Mutating an antibody Fv against a Nif11 domain-containing protein

A tryptophan, set in a glutamate-rich helix, is the only aromatic residue at this site on the target, a Nif11 domain-containing protein. All structures and effects described here are model predictions, untested by experiment.

Target sequence: MSMINQLKDVKTKDFAKHCYESSSVDKLREASEGSADQSEMEHWGLTEGQWEEAIVAALADHEAKE

Starting Fv: VH: QVQLQQSGPGLVKPSQTLSLTCTVAGGSVSSSGYAWSWIRQPAGKGLEWIGRIYYDGTTYYNPSLKSRVTISVDTSKNQFSLRLSSVTAEDTAVYYCARIDARFTRRPRGMDVWGKGTTVTVSS VL: AIRMTQSPSSLSASVGDRVTITCQASQDVTIYLNWYQQKPGKAPKLLIYVFNRLKTGVPSRFSGSGFGTDFTFTISSLQPEDIATYYCQQYYDDALTFGQGTKLEIK

Co-folded model of the target and the binder:
């Protein structure tokens, strides 16, 4: 999880770890190309940018272990 | 498939207003989720972003040019335009129009369709 | 404004070489970095967005990596048609800025 570990905000990093552990590469790829999920932003206390950063970091770490 | 067709004069006198127009073909200038951008490039030099206008009319401009720049949309002609006032020789460049994909995030994910460019010379 | 500095300003390489271009931001831009290719006499073409995502139709020999202030653009095996100037561009803040460009030539 080297990309996730570069995230500085604790909530963003925690969400990214959750996404990495609970979502497939395909789901993360789809999420990265879609709108930020308002329910996830509210639940995790994230801005739209933080949500996107987490999704992209988790996706990159999944792609690296292929 | 969207294409961008540029028009406007190639020669402008100092102190005048440079006016360029970009026509959207194969799509709509008012399509939700897109922004429309102007970029310039002096001969042999790098790219400078001028500004962008979103489908909802919101504009953002390069701070170094903001006092002289207006970007607007004409939905009836399916066009967006650049006006740059009080030009000098320093404004001589190739001017490009481009589309930005903002369908999924407001943050502009890159200029994915470009016009061919218009060479503009500012000369007495 | 966020300044983007590319290295090198120019390079020459042989067909088949691995080519690496770097881009450094004056402040943290996280993931918000694009790469463009501009062939002589042509408009720029977007190759990579969101630091490492290839645009549809871009050959797989192109890749992006990095995070924050330091980004790398790589061509794994240089082809003759890759003669171009390459630009990075940040979109972290509202004022979009490009790197100064890297001119790539074939030996």
């Amino acid at each position: 999880m080297s990309m996730i570990n570069q995230l500085k905000d604790v909530k963003t990093k925690d969400f990214a770890k959750h996404c990495y552990e609970s979502s497939s590469v395909d789901k993360l790829r789809e999420a990265s190309e879609g709108s930020a999920d308002q329910s996830e932003m509210e639940h995790w206390g994230l801005t739209e940018g933080q949500w996107e950063e987490a999704i992209v970091a988790a996706l990159a770490d999944h792609e690296a272990k292929e | 498939q969207v294409q961008l067709q540029q028009s406007g004069p190639g020669l402008v006198k100092p102190s005048q207003t440079l006016s360029l127009t970009c026509t959207v073909a194969g799509g709509s200038v008012s399509s939700s989720g897109y922004a429309w951008s102007w970029i310039r490039q002096p001969a042999g030099k790098g790219l400078e972003w001028i500004g962008r206008i979103y489908y909802d009319g919101t504009t953002y401009y390069n701070p170094s040019l903001k006092s002289r720049v207006t970007i607007s949309v004409d939905t009836s002609k399916n066009q967006f335009s650049l006006r740059l006032s009080s030009v000098t020789a320093e404004d001589t460049a190739v001017y490009y129009c481009a589309r930005i994909d903002a369908r999924f995030t407001r943050r502009p994910r890159g200029m994915d369709v470009w016009g061919k460019g218009t060479t503009v010379t500012v000369s007495s | 404004a966020i300044r983007m500095t590319q290295s090198p300003s120019s390079l020459s390489a042989s067909v088949g070489d691995r080519v690496t271009i770097t881009c450094q931001a004056s402040q943290d831009v996280t993931i918000y970095l694009n790469w463009y290719q501009q062939k002589p006499g042509k408009a720029p073409k977007l190759l990579i967005y969101v630091f490492n995502r290839l645009k549809t139709g871009v050959p797989s020999r192109f890749s992006g990596s990095g995070f924050g202030t330091d980004f790398t653009f790589t061509i794994s095996s240089l082809q003759p048609e890759d003669i171009a100037t390459y630009y990075c561009q940040q979109y972290y803040d509202d004022a979009l800025t490009f790197g100064q460009g890297t001119k790539l030539e074939i030996k």

Binder residues are marked heavy or light and numbered sequentially along each chain; unmarked residues belong to the target. Each mutant is made from the running best, initially the starting Fv, and its mutations carry forward only if it improves on that design.

Mutant 1. Threonine goes in place of heavy Phe104, which rests on Gly34, lysine in place of light Thr30, which hydrogen-bonds to Glu53, and valine in place of light Ile31, which contacts Glu52, Glu53 and Val56. Predicted binding is weaker. No reliable placement emerges, and the three effects cannot be separated.

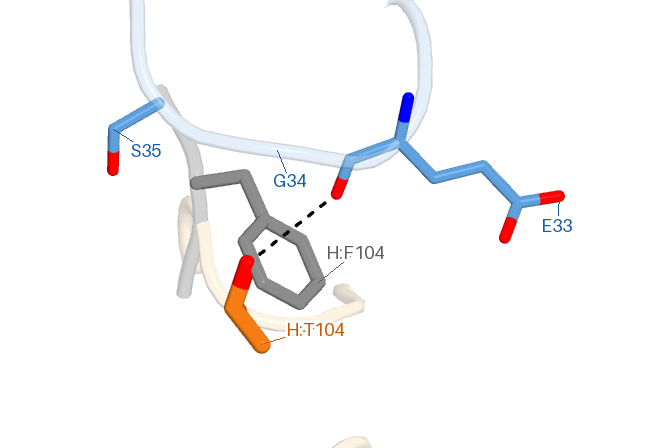
Threonine (new, orange) in place of heavy Phe104 (old, gray), with target Glu33, Gly34 and Ser35 in blue. In every panel, a dashed line is a polar contact in that particular model; the description keeps to bonds found in a majority of the models.

Mutant 2. Histidine stands in place of light Thr30, the CDR-L1 residue hydrogen-bonded to Glu53. The predicted effect is negative. The binding geometry is uncertain, but a ring may fit poorly where a small hydroxyl meets the carboxylate.

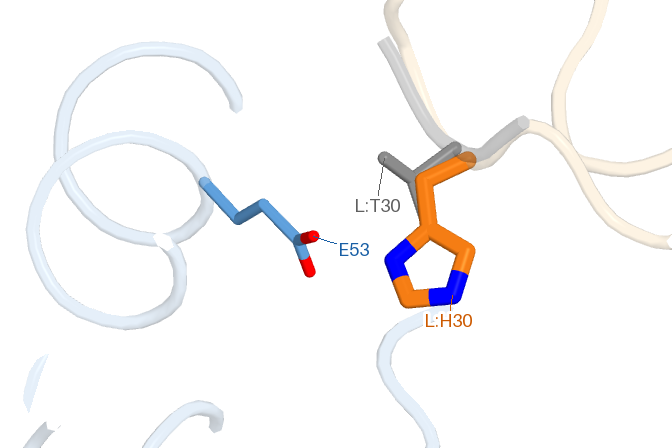
Histidine in place of light Thr30, beside Glu53.

Mutant 3. Lysine goes in place of heavy Phe104, which lies against Gly34 from CDR-H3. The mutation is expected to help and enters the running best. Lysine keeps that contact and hydrogen-bonds to the Glu33 backbone, while heavy Arg109 gains a salt bridge with Glu33. A flexible amine probably suits this acidic patch better than a phenyl ring.

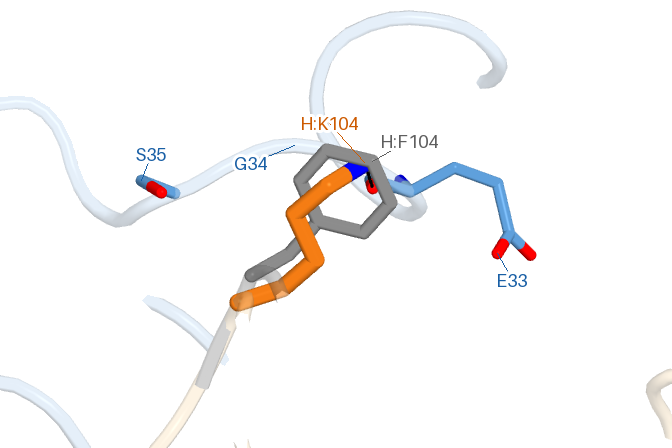
Lysine in place of heavy Phe104, with Glu33, Gly34 and Ser35.

Mutant 4. Isoleucine goes in place of light Tyr32, which hydrogen-bonds to the Gly49 backbone, threonine in place of light Tyr49, a framework partner of Glu33, and tyrosine in place of light Arg53, salt-bridged to Glu33 and Glu63. The calculation strongly disfavors the combination. It yields no dependable complex, perhaps because several polar anchors go at once.

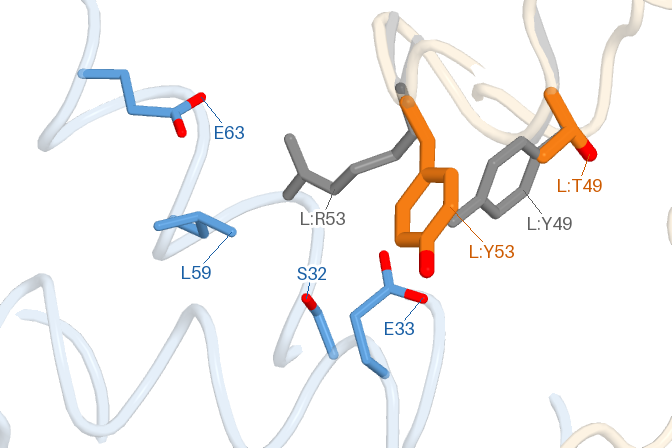
Tyrosine in place of light Arg53 and threonine in place of light Tyr49, overlaid on the earlier pose near Glu33 and Glu63.

Mutant 5. This has glutamate in place of light Thr30 and arginine in place of light Tyr32, both contacts of Glu53, plus leucine in place of light Val50, which touches Val56. Predicted binding is much weaker. The placement is unresolved, though repulsion between the new glutamate and Glu53 could contribute.

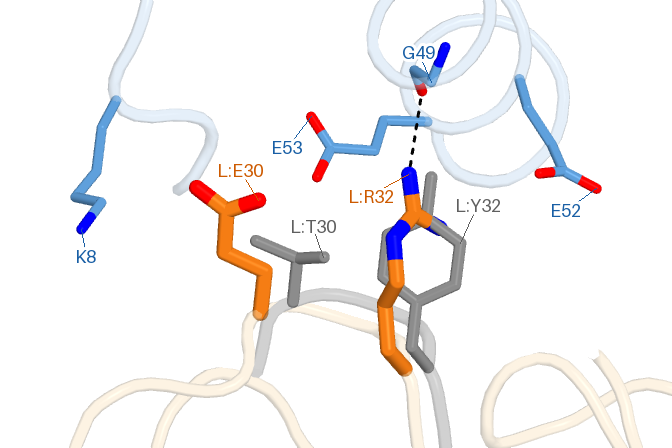
Arginine in place of light Tyr32 and glutamate in place of light Thr30, with Lys8, Gly49 and Glu53.

Mutant 6. Glycine goes in place of heavy Lys104, which engages Glu33 and Gly34, leucine in place of heavy Thr105, which grazes Glu48 and Glu52, and phenylalanine in place of light Ile31, which meets Glu52, Glu53 and Val56. Together they are expected to hurt. Glycine only brushes Glu48, leucine finds no lasting partner, and phenylalanine retains Glu53 and Val56. Light Thr30 loses Glu53 and light Phe51 loses Val56, suggesting that the new ring displaces its neighbors.

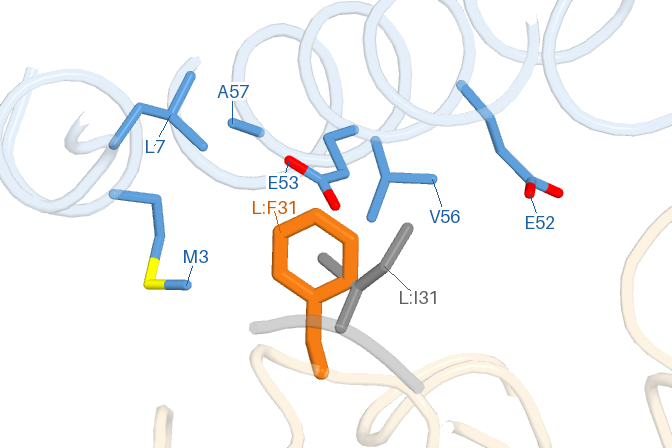
Phenylalanine in place of light Ile31, with Glu52, Glu53 and Val56.

Mutant 7. The mutations are threonine in place of light Asp28, salt-bridged to Lys8, lysine in place of light Ile31, seated against Val56 and two glutamates, and asparagine in place of light Arg53, paired with Glu33 and Glu63. They are expected to reduce affinity sharply. No trustworthy arrangement results, plausibly because charge pairs at both ends of the site are removed.

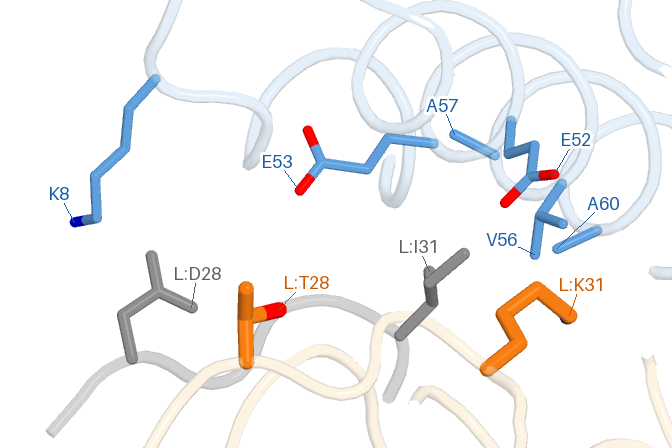
Lysine in place of light Ile31 and threonine in place of light Asp28, with Lys8, Glu53 and Val56.

Mutant 8. Glycine goes in place of heavy Ile100, which has no stable target contact, lysine in place of heavy Arg103, which skims Ser35, and phenylalanine in place of light Tyr32, which engages Gly49 and Glu53. Predicted binding is much stronger, and all three are kept. Contacts at the two heavy positions are unchanged, but heavy Thr105 settles against Glu48. Phenylalanine lies on Gly49 and Glu53 without the former hydrogen bond. A plain ring may suit the flat surface that glycine leaves on a helix, although its contribution is not isolated.

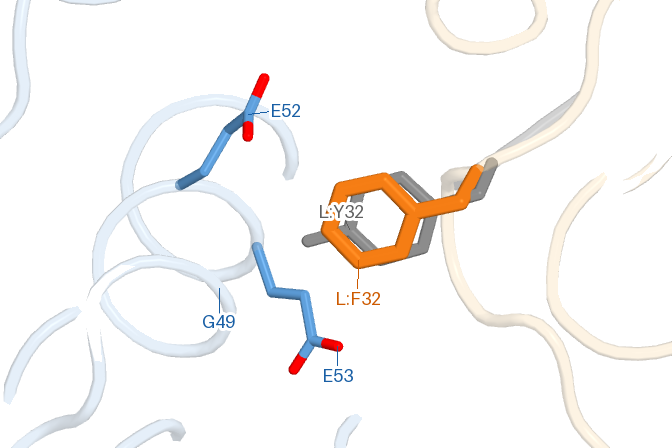
Phenylalanine in place of light Tyr32, with Gly49, Glu52 and Glu53.

Mutant 9. Lysine stands in place of heavy Thr105, which rests against Glu48. The calculation strongly favors it, making this the running best. The new residue's backbone hydrogen-bonds to Glu48, heavy Lys104 bonds to the Ser32 and Gly34 backbones, and heavy Lys103 reaches Gly34, while light Arg53 loses a bond to Ser32. The added charge may help seat the whole loop on the acidic surface.

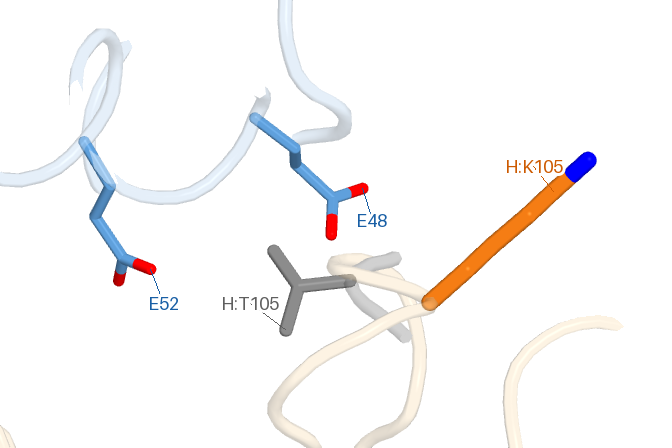
Lysine in place of heavy Thr105, with Glu48 and Glu52.

Mutant 10. Leucine goes in place of light Phe51, which covers Met3 and Val56 from CDR-L2. The predicted effect is strongly negative. Leucine reaches only Met3, and CDR-H3 loses a Glu52 contact and hydrogen bonds to Glu48 and Ser32. Spanning both hydrophobic residues probably helps orient the entire Fv.

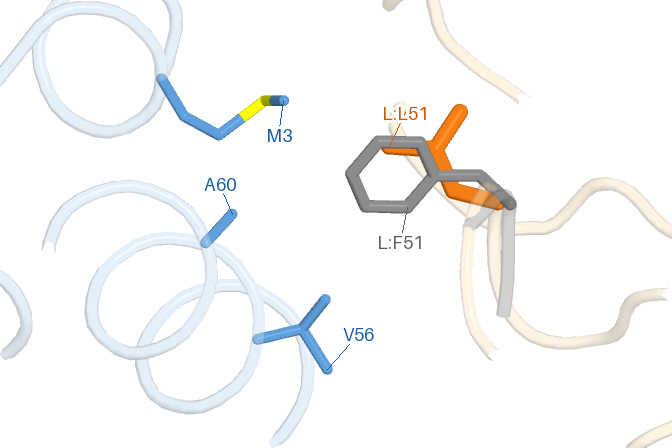
Leucine in place of light Phe51, with Met3, Val56 and Ala60.

Mutant 11. Here leucine is in place of light Thr30, a hydrogen-bond partner of Glu53. This is expected to hurt considerably. The model offers no firm geometry, but leucine is bulkier and lacks the hydroxyl, and either could matter.

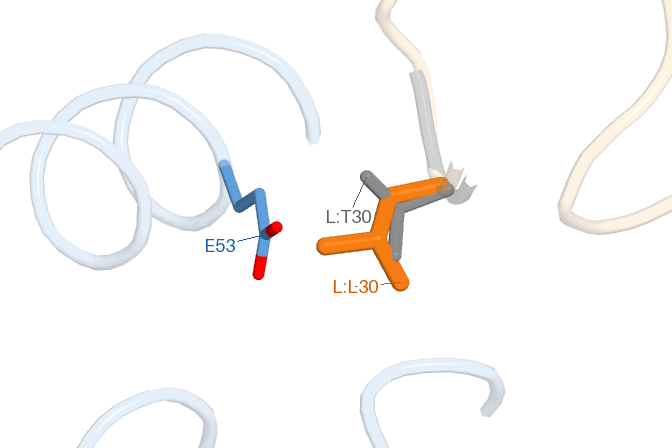
Leucine in place of light Thr30, overlaid on the earlier pose beside Glu53.

Mutant 12. Aspartate goes in place of heavy Arg106, whose backbone bonds to Glu48, valine in place of light Ile31, which touches Glu52, Glu53 and Val56, and tryptophan in place of light Leu96, which lacks a steady target partner. The set is expected to enhance affinity and is carried forward. Aspartate keeps the backbone bond but brings like charge near Glu48, valine gives up Glu52, and tryptophan makes no lasting contact. Heavy Lys104 gains Trp51, while heavy Arg109 loses one bond to Ser32. These mixed changes do not clearly explain the gain.

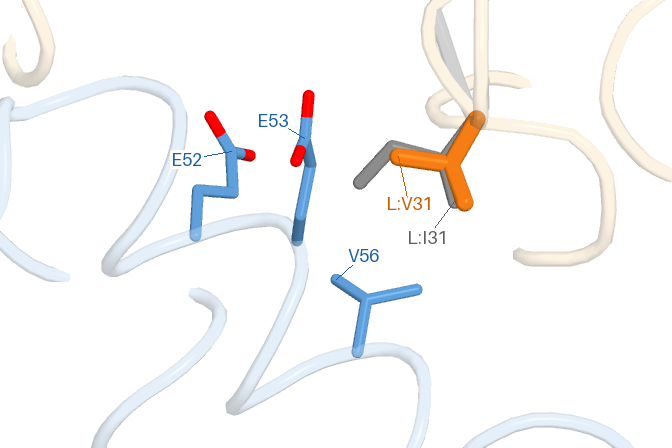
Valine in place of light Ile31, with Glu52, Glu53 and Val56.

Mutant 13. This carries leucine in place of heavy Arg109, which bonds to Ser32 and bridges Glu33 and Glu52, threonine in place of light Val31, which contacts Glu53 and Val56, and arginine in place of light Tyr49, hydrogen-bonded to Glu33. Predicted binding is far weaker. Leucine scarcely reaches Glu52, threonine holds only Val56, and the new arginine merely grazes Glu33. The lost salt bridges are a likely contributor.

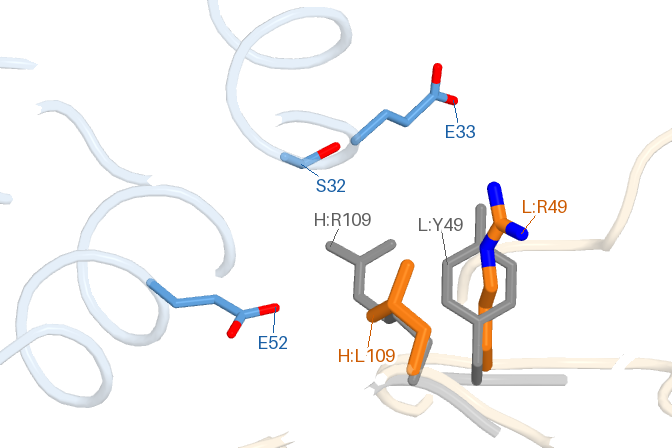
Leucine in place of heavy Arg109 and arginine in place of light Tyr49, with Ser32, Glu33 and Glu52.

Mutant 14. CDR-H3 takes leucine in place of heavy Lys103, which touches Gly34, histidine in place of heavy Asp106, which contacts Glu48, and phenylalanine in place of heavy Arg109, paired with Glu33 and Glu52. The predicted effect is large and negative. Leucine's backbone bonds to Ser35 and phenylalanine leans on Glu33, but histidine hardly meets Glu48, which heavy Lys104 and Lys105 also lose. Without its salt bridges, the loop may sit less securely.

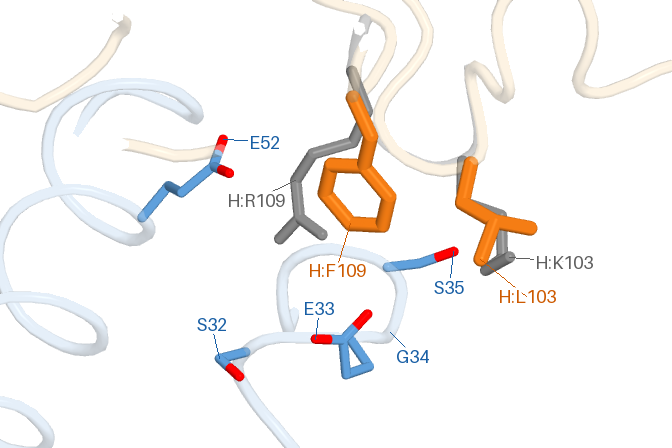
Phenylalanine in place of heavy Arg109 and leucine in place of heavy Lys103, with Glu33, Ser35 and Glu52.

Mutant 15. Histidine goes in place of light Phe32, which lies across Gly49, Glu52 and Glu53. It is heavily disfavored by the calculation. Histidine hydrogen-bonds to Glu53 but loses the other two contacts, suggesting that broad packing is worth more here than an extra polar bond.

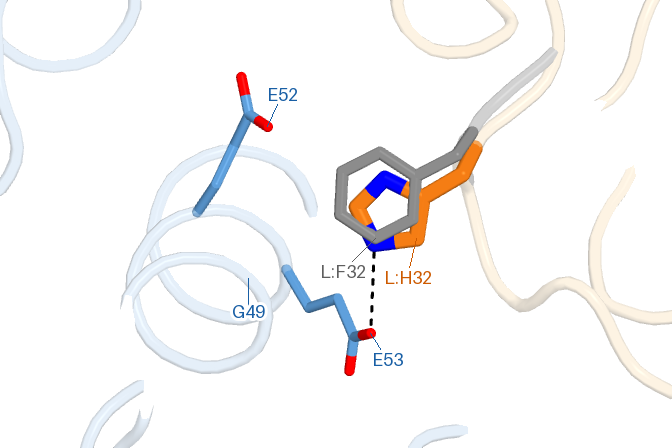
Histidine in place of light Phe32, with Gly49, Glu52 and Glu53.

Mutant 16. Glycine goes in place of heavy Lys104, which engages Ser32, Gly34, Glu48, Trp51 and Glu52, with serine in place of light Thr30 and isoleucine in place of light Val31, both touching Glu53. Affinity is expected to fall steeply. Serine preserves the hydrogen bond and isoleucine adds Glu52, but glycine only skims Ser35 and Glu48. Heavy Lys105 picks up Gly34 and Glu52 as heavy Lys103 and light Phe32, respectively, lose them. The missing lysine side chain seems the likeliest cause, though it is not tested alone.

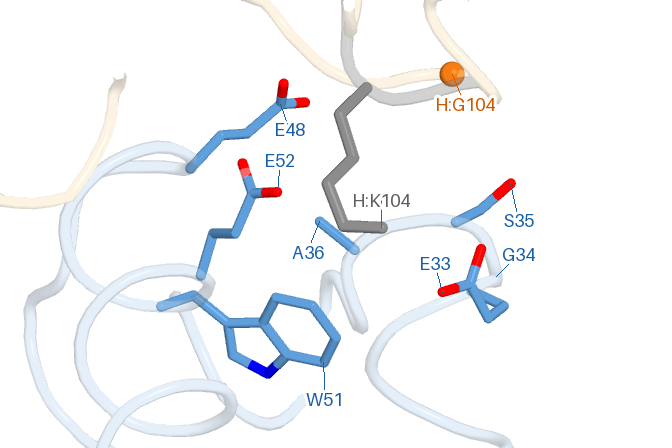
Glycine in place of heavy Lys104, with Gly34, Glu48, Trp51 and Glu52.

The overall best is mutant 12, with much stronger predicted binding than the start. Its accumulated mutations give heavy Gly100, Lys103, Lys104, Lys105 and Asp106, and light Val31, Phe32 and Trp96.

Final Fv: VH: QVQLQQSGPGLVKPSQTLSLTCTVAGGSVSSSGYAWSWIRQPAGKGLEWIGRIYYDGTTYYNPSLKSRVTISVDTSKNQFSLRLSSVTAEDTAVYYCARGDAKKKDRPRGMDVWGKGTTVTVSS VL: AIRMTQSPSSLSASVGDRVTITCQASQDVTVFLNWYQQKPGKAPKLLIYVFNRLKTGVPSRFSGSGFGTDFTFTISSLQPEDIATYYCQQYYDDAWTFGQGTKLEIK

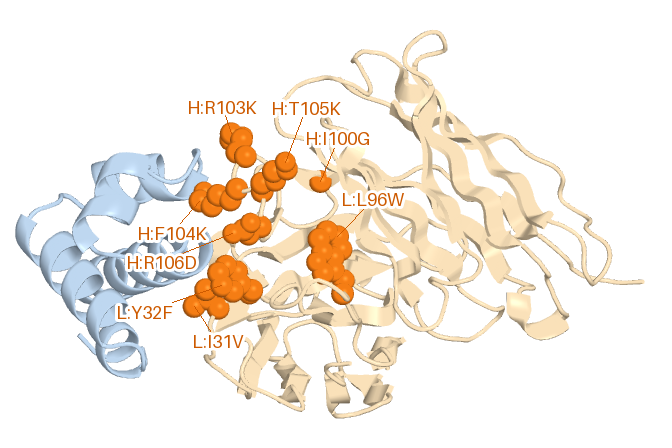
The final complex, with the target pale blue, the binder pale orange and side chains that differ from the start as orange spheres.

The predictions favor long, positive side chains in CDR-H3: lysine at heavy 104 to reach the backbone of Ser32 and Gly34, lysine at heavy 105 beside Glu48, and arginine at heavy 109 between Glu33 and Glu52. They also favor a small hydroxyl at light 30 for Glu53, phenylalanine at light 32 and 51, and compact aliphatic residues at light 31 and 50 around Val56. Light Asp28, Tyr49 and Arg53 supply polar partners for Lys8, Glu33 and Glu63, though none is varied alone.

Single mutants argue against bulkier residues at light 30, histidine at light 32 and leucine at light 51. Combined mutants argue, less directly, against glycine at heavy 104 and against giving up salt bridges.